User: The target is the bacterial ribosomal silencing factor RsfS.

Target sequence: MNMSMDVSYTLVTHAVEAMLDKKARDVTVMDMRDVAGFVDYFVIGTGDSELQIKAVAEEVRARLHTQCGEKPWHLEGADVWQWVLLDYVDVVVHVFSPEKRAFYDLERLWGDAPKKHADPTGLLHEGGLRTSGGAG

Starting binder: PSPMFVKFPAILMNKFIAKEKSLLRAAGVTDDEEQSRIVAEEMGVDPKAPDGPLRFLDWNLERNRQQ

Predicted complex (target, then binder):
């Protein structure tokens, strides 16, 4: 099989699924490939308590290991559980408390990065809303 | 323990340096010290300076906005 340049995106999809399985909120994928020069994607989610932030981060680690054979190169913030960073080289996963997510606002720092938002089923959508009008 | 806002810029800077060194190695520049010098000159940042990581972040964000 020829090498697909979507290896990083496979990590993204599994990280998103892991976050949703643990009920993370506002799960967002930032495409960093053309804006940062050091990473392909950020995957960002919010946990509403330290216990949930821990559960989300641990599920991401477990799923990426089991499904992709990947371990993080760096793991930070797992002693305070307010902002956990899991570095998978080309994909960096961030699990924030609501307060830290709003304060650091990585989405604003790299406002030019294309973004997709996960719906409850794990489908990623560009922009904040699918078109006006319901998918009836 | 160190706050993440102190560590985060350094993590990003080191990721950038590692990627640039890999590209330099592929291009035939294999001496580590020469690689380090070239990357530091590109960034305009001394990675060993106490404010190096924050300067890197500012540089990276600004170069992106100027494209």
């Amino acid at each position: 099989m020829n090498m697909s340049m979507d290896v990083s995106y496979t990590l993204v999809t599994h990280a998103v699924e892991a976050m949703l399985d643990k009920k993370a909120r506002d799960v967002t994928v930032m495409d960093m490939r053309d804006v940062a020069g050091f990473v392909d994607y950020f995957v960002i989610g919010t946990g509403d308590s330290e216990l949930q932030i821990k559960a989300v981060a641990e599920e991401v680690r477990a799923r990426l290991h089991t499904q992709c054979g990947e371990k993080p190169w760096h793991l930070e913030g797992a002693d305070v559980w307010q902002w956990v960073l899991l570095d998978y080289v080309d994909v960096v996963v961030h699990v924030f408390s609501p307060e830290k997510r709003a304060f650091y606002d990585l989405e604003r720092l790299w406002g030019d990065a294309p973004k997709k938002h996960a719906d409850p089923t794990g489908l990623l959508h560009e922009g904040g809303l699918r078109t006006s009008g319901g998918a009836g | 323990p160190s706050p993440m806002f102190v560590k985060f810029p350094a993590i990003l800077m080191n990721k950038f340096i590692a990627k640039e060194k890999s590209l330099l190695r592929a291009a035939g520049v294999t001496d580590d010290e020469e690689q380090s010098r070239i990357v530091a000159e590109e960034m305009g940042v001394d990675p060993k300076a106490p404010d190096g990581p924050l300067r890197f972040l500012d540089w990276n964000l600004e170069r992106n906005r100027q494209q």

All structures and binding changes here are computed, not measured.

What does F8->Y/K19->E do to the binder?

Reply: Binder F8 nestles among target W83, L85, H94, L106 and W110, while K19 rests on target F38. The pair is predicted to diminish binding sharply. No reliable pose emerges; the largely nonpolar pocket may reject tyrosine's hydroxyl, though the charge reversal could also contribute.

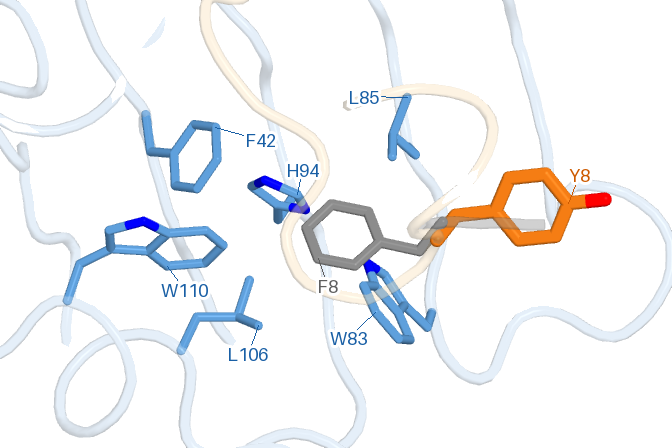
F8->Y is overlaid on the template's pose near target W83, L85 and W110, with the old side chain gray, the new orange and target residues blue. Only one of the repeated predictions is pictured each time, with dashes for its possible hydrogen bonds; the discussion ignores those that don't recur across predictions.

User: What about L12->F/R65->E?

Reply: L12 touches target F38 and W110, and R65 hydrogen-bonds to the backbone of target L109. This variant badly underperforms in silico, with no dependable placement. Phenylalanine may crowd its aromatic neighbours, and glutamate cannot donate that hydrogen bond.

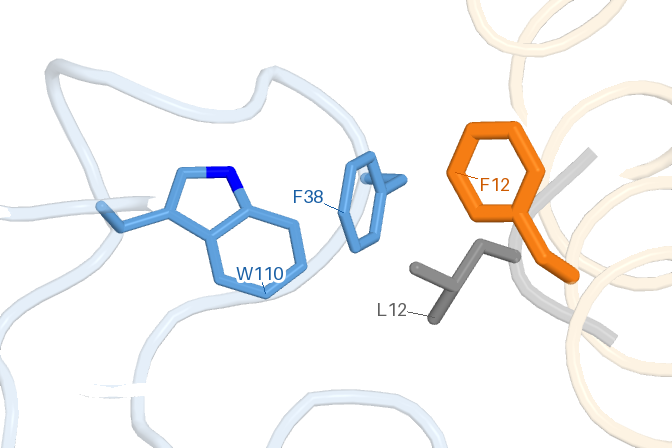
L12->F is overlaid on the template's pose beside target F38 and W110.

User: And K7->A/N60->K?

Reply: K7 forms a salt bridge with target E76, and N60 hydrogen-bonds to the backbone of target A36. Predicted binding diminishes greatly, and the pose is uncertain. Losing the charge pair or fitting a long lysine at 60 could be responsible.

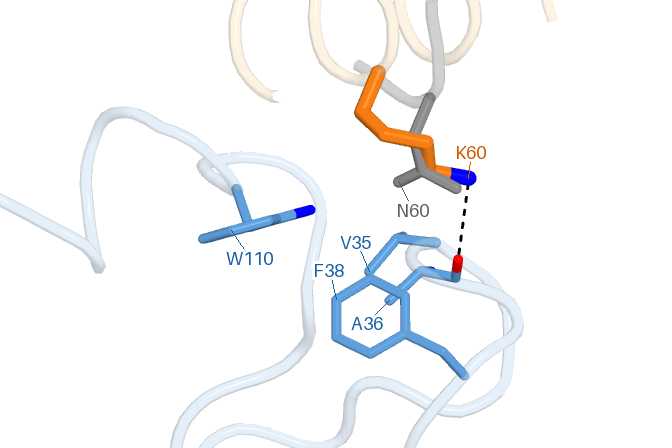
N60->K appears with target V35, A36, F38 and W110.

User: How does the binder's V39->I fare?

Reply: This valine lies in helix 2, without steady target contact. Predicted binding is essentially unchanged. Isoleucine makes no lasting contact either, which probably explains the indifference. The starting design remains the template.

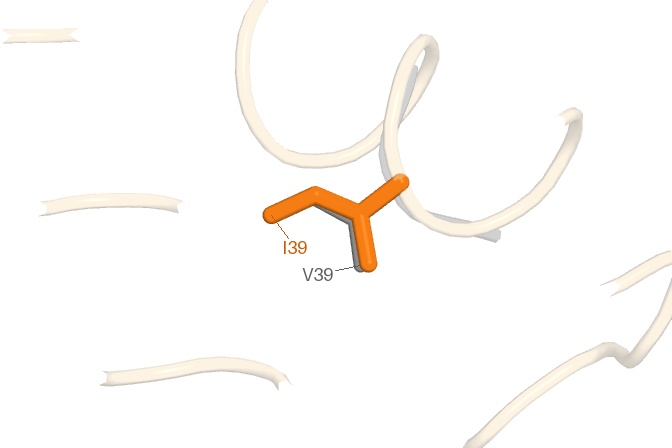
Binder V39->I is shown, with no target residue close enough to draw.

User: What happens with F8->M alone?

Reply: F8, in helix 1, occupies the pocket lined by target W83 and W110. Methionine is predicted to diminish binding severely, leaving no trustworthy pose. Hydrophobicity alone thus seems insufficient: a flexible chain probably cannot replace the flat, rigid ring.

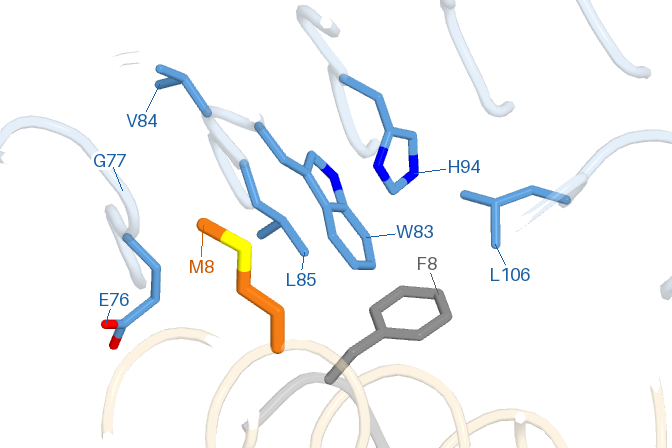
F8->M is shown with target residues including W83, L85, H94 and L106.

User: What about N60->W/L61->S?

Reply: In helix 3, N60 bonds to the backbone of target A36, and L61 lies against target L109 and W110. In silico, the pair underperforms by a wide margin. Its placement is unresolved, but tryptophan may be too bulky, while serine offers little nonpolar surface.

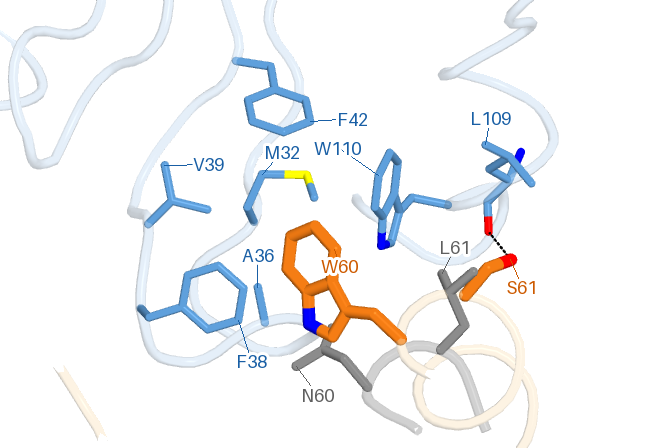
N60->W/L61->S appears with target A36, F38, L109 and W110.

User: And K7->G/L57->V?

Reply: K7 pairs with target E76, and L57 leans on target W110. These substitutions are predicted to diminish binding steeply. No convincing pose remains. Glycine cannot form the salt bridge and may loosen helix 1, while valine may fall short of W110.

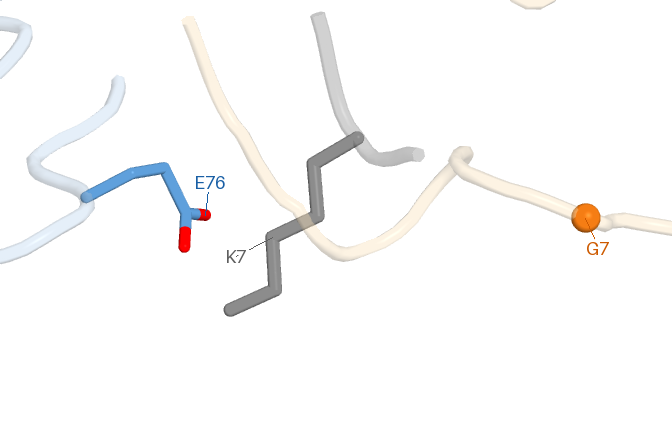
K7->G is overlaid on the template's pose beside target E76.

User: What does P9->A do?

Reply: P9 follows F8 in helix 1 and has no steady target contact. Alanine is predicted to boost binding greatly, and this variant becomes the template.

A9 has no steady contact either, but its helix engages differently. Binder S2 gains a hydrogen bond to target Y104, M4 reaches target G77, and F5 meets target W83, while K15 stops packing against target V39 and D87. Proline lacks the amide hydrogen used in helical bonding, so replacing it plausibly lets the helix settle more closely against the target.

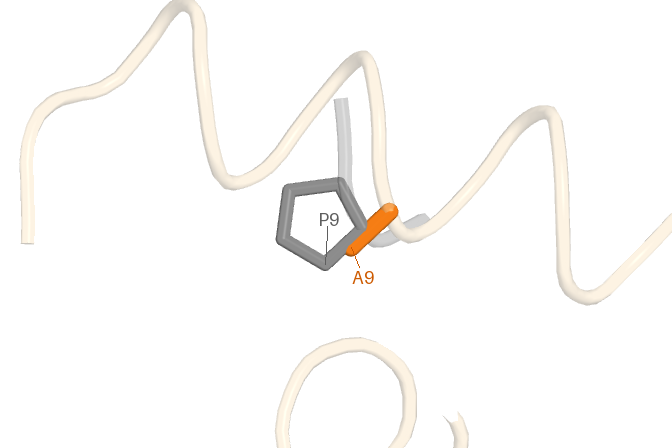
P9->A is shown, with no target residue near enough to draw.

User: On that template, what about K7->E/F8->D?

Reply: K7 bridges to target E76, and F8 fills its pocket, which now includes target F42. The variant underperforms drastically in silico and has no reliable pose. Glutamate probably repels E76, and burying aspartate among nonpolar residues should be costly.

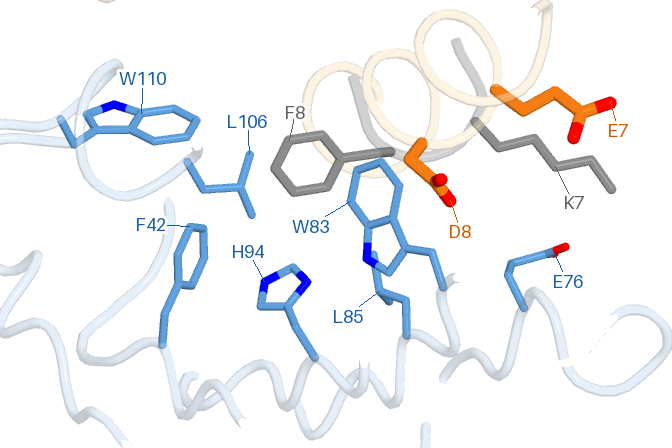
K7->E/F8->D appears with target E76, F42, W83 and W110.

User: And E33->A/N60->S?

Reply: E33, in helix 2, has no steady target contact; N60 bonds to the backbone of target A36 and touches target F38. This variant outperforms the template in silico, so both substitutions carry forward.

S60 only grazes F38, suggesting that the old hydrogen bond is dispensable, and A33 makes no lasting contact. The contacts do not explain the gain, and neither substitution can be credited alone.

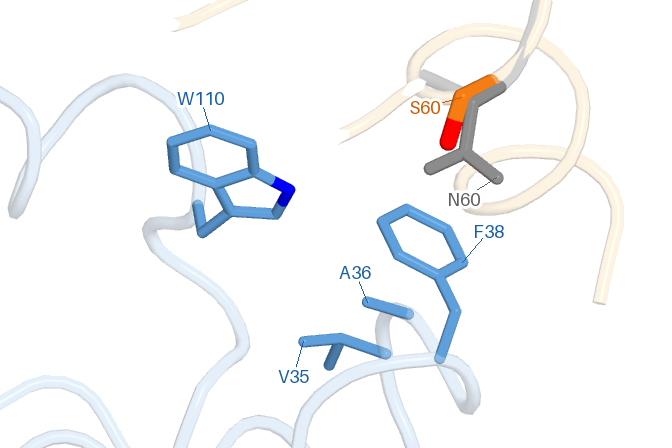
N60->S is shown with target V35, A36, F38 and W110.

User: How about F8->I/I11->S?

Reply: F8 sits in its aromatic-rich pocket, and I11, a helical turn away, contacts target H74 and L85. Modelled binding diminishes sharply, without a dependable pose. Branched isoleucine may fit the pocket poorly, and serine would cover less of L85.

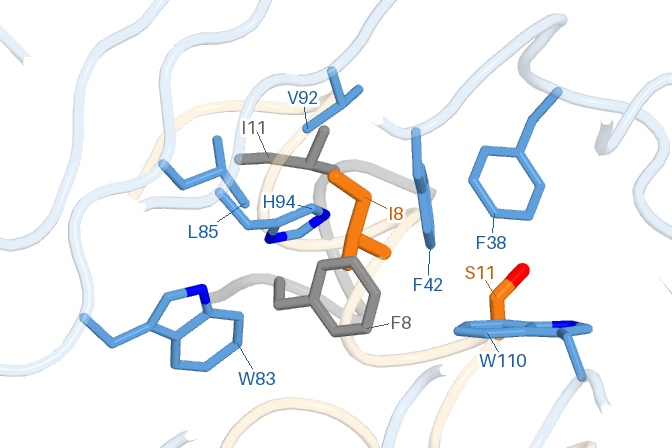
F8->I/I11->S appears with target F42, W83, L85 and W110.

User: What does F56->L do?

Reply: F56, in helix 3, rests against target F38. Leucine is predicted to diminish binding strongly. L56 keeps no steady target contact, and binder K19 also loses touch with F38. The larger ring seems necessary to reach F38 and may support the packing around it.

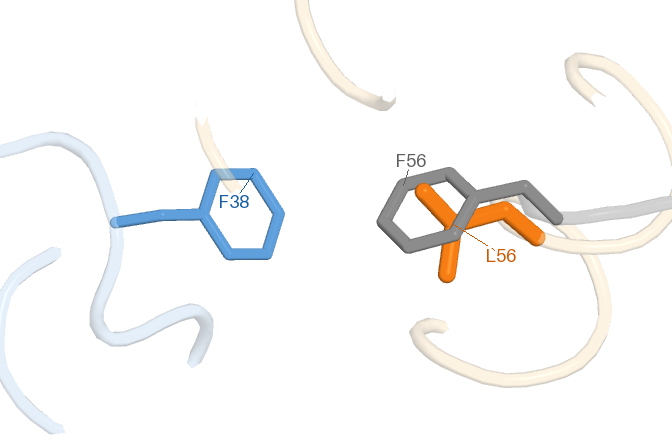
F56->L is shown beside target F38.

User: And F5->M/L61->W?

Reply: F5 touches target W83, Y104 and L109, while L61 touches target L109 and W110. The pair heavily underperforms in silico. M5 retains W83 and Y104 but loses L109, W61 keeps both partners, and binder K7 adds packing against target E76. The missing ring at 5 or extra bulk at 61 may worsen the fit, though these modest contact changes hardly explain so large a drop.

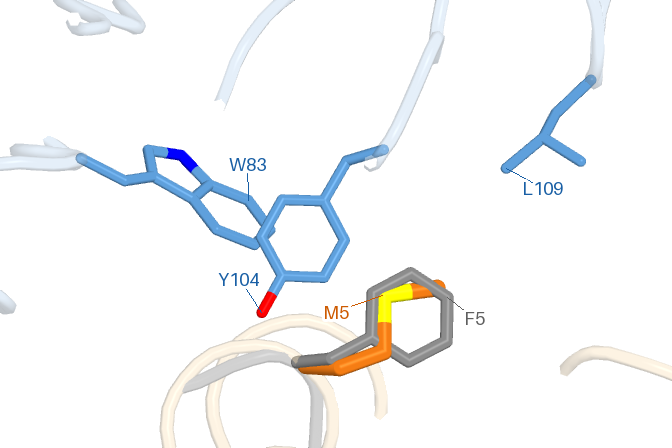
F5->M appears with target W83, Y104 and L109.

User: What about I11->M/L12->Q?

Reply: I11 contacts target H74 and L85; L12 sits among target F38, F42 and W110. Together, the substitutions are predicted to diminish binding greatly.

M11 keeps its partners, while Q12 retains F38 and hydrogen-bonds to target D87 but loses F42 and W110. Binder K15 gains packing with target W73 and V89, both K15 and F16 leave target F38, and F8 loses target L106. The new polar bond probably cannot repay the lost hydrophobic packing, although M11 may share the blame.

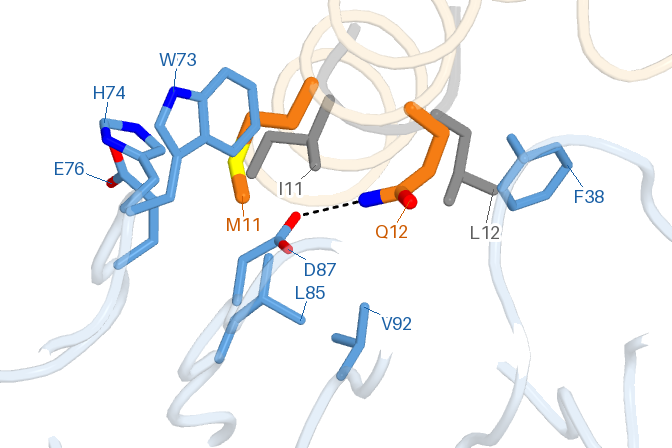
I11->M/L12->Q is shown with target F38, H74, L85 and D87.

User: How does F8->H/L61->F fare?

Reply: F8 and L61 both touch target W110, F8 from within the pocket and L61 alongside target L109. In silico, the variant underperforms severely, and its pose is unsettled. Histidine may be too polar despite its ring, and phenylalanine may be too large at 61.

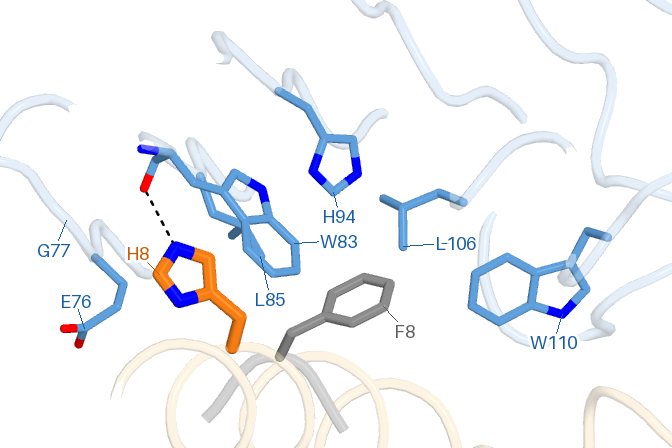
F8->H appears with target W83, L85, H94 and W110.

User: And K15->R/S60->E?

Reply: K15 touches target F38, forms a salt bridge with target D87 and hydrogen-bonds to the backbone of target V89; S60 just brushes F38. The pair is predicted to diminish binding. R15 lies against F38 and V89 but loses both polar interactions, while E60 contacts F38. Arginine's broader tip may not suit lysine's site, or glutamate may sit poorly beside the aromatic ring.

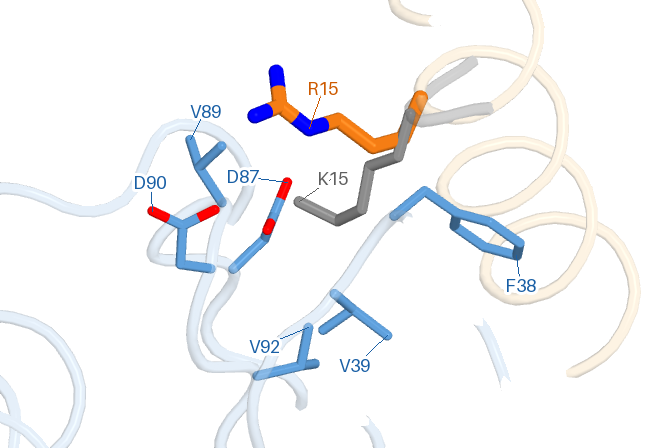
K15->R is shown with target F38, D87, V89 and D90.

User: Which design comes out best overall?

Reply: The template carrying P9->A/E33->A/N60->S far outperforms the starting design in silico, and its interface is predicted with confidence.

Final binder: PSPMFVKFAAILMNKFIAKEKSLLRAAGVTDDAEQSRIVAEEMGVDPKAPDGPLRFLDWSLERNRQQ

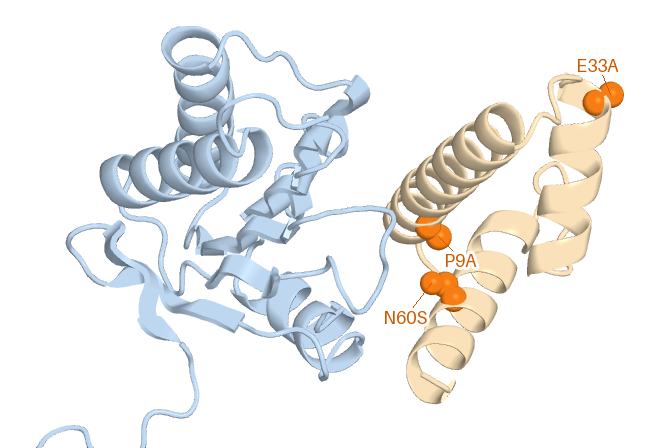
The final complex shows the target in pale blue and the binder in pale orange, with side chains that differ from the start as orange spheres.

User: What does this target want from a binder?

Reply: The predictions favor a hydrophobic face on helix 1, centred on phenylalanine at 8 among target F42, W83, L85, H94, L106 and W110. Binder M4, F5, I11 and L12 surround that anchor. Helix 3 adds aromatic F56 against target F38, and leucines 57 and 61 against target W110.

At the edges, the favored design pairs lysines 7, 15 and 19 with target E76, D87 and D90, respectively. It also has alanine rather than proline at 9, and alanine at 33 together with a small serine at 60.

The clearest evidence concerns binder F8, A9 and F56, where single substitutions isolate the effect. Less certainly, the paired variants argue against polar residues in the hydrophobic face, replacing the edge lysines, and bulkier side chains at 12, 60 or 61.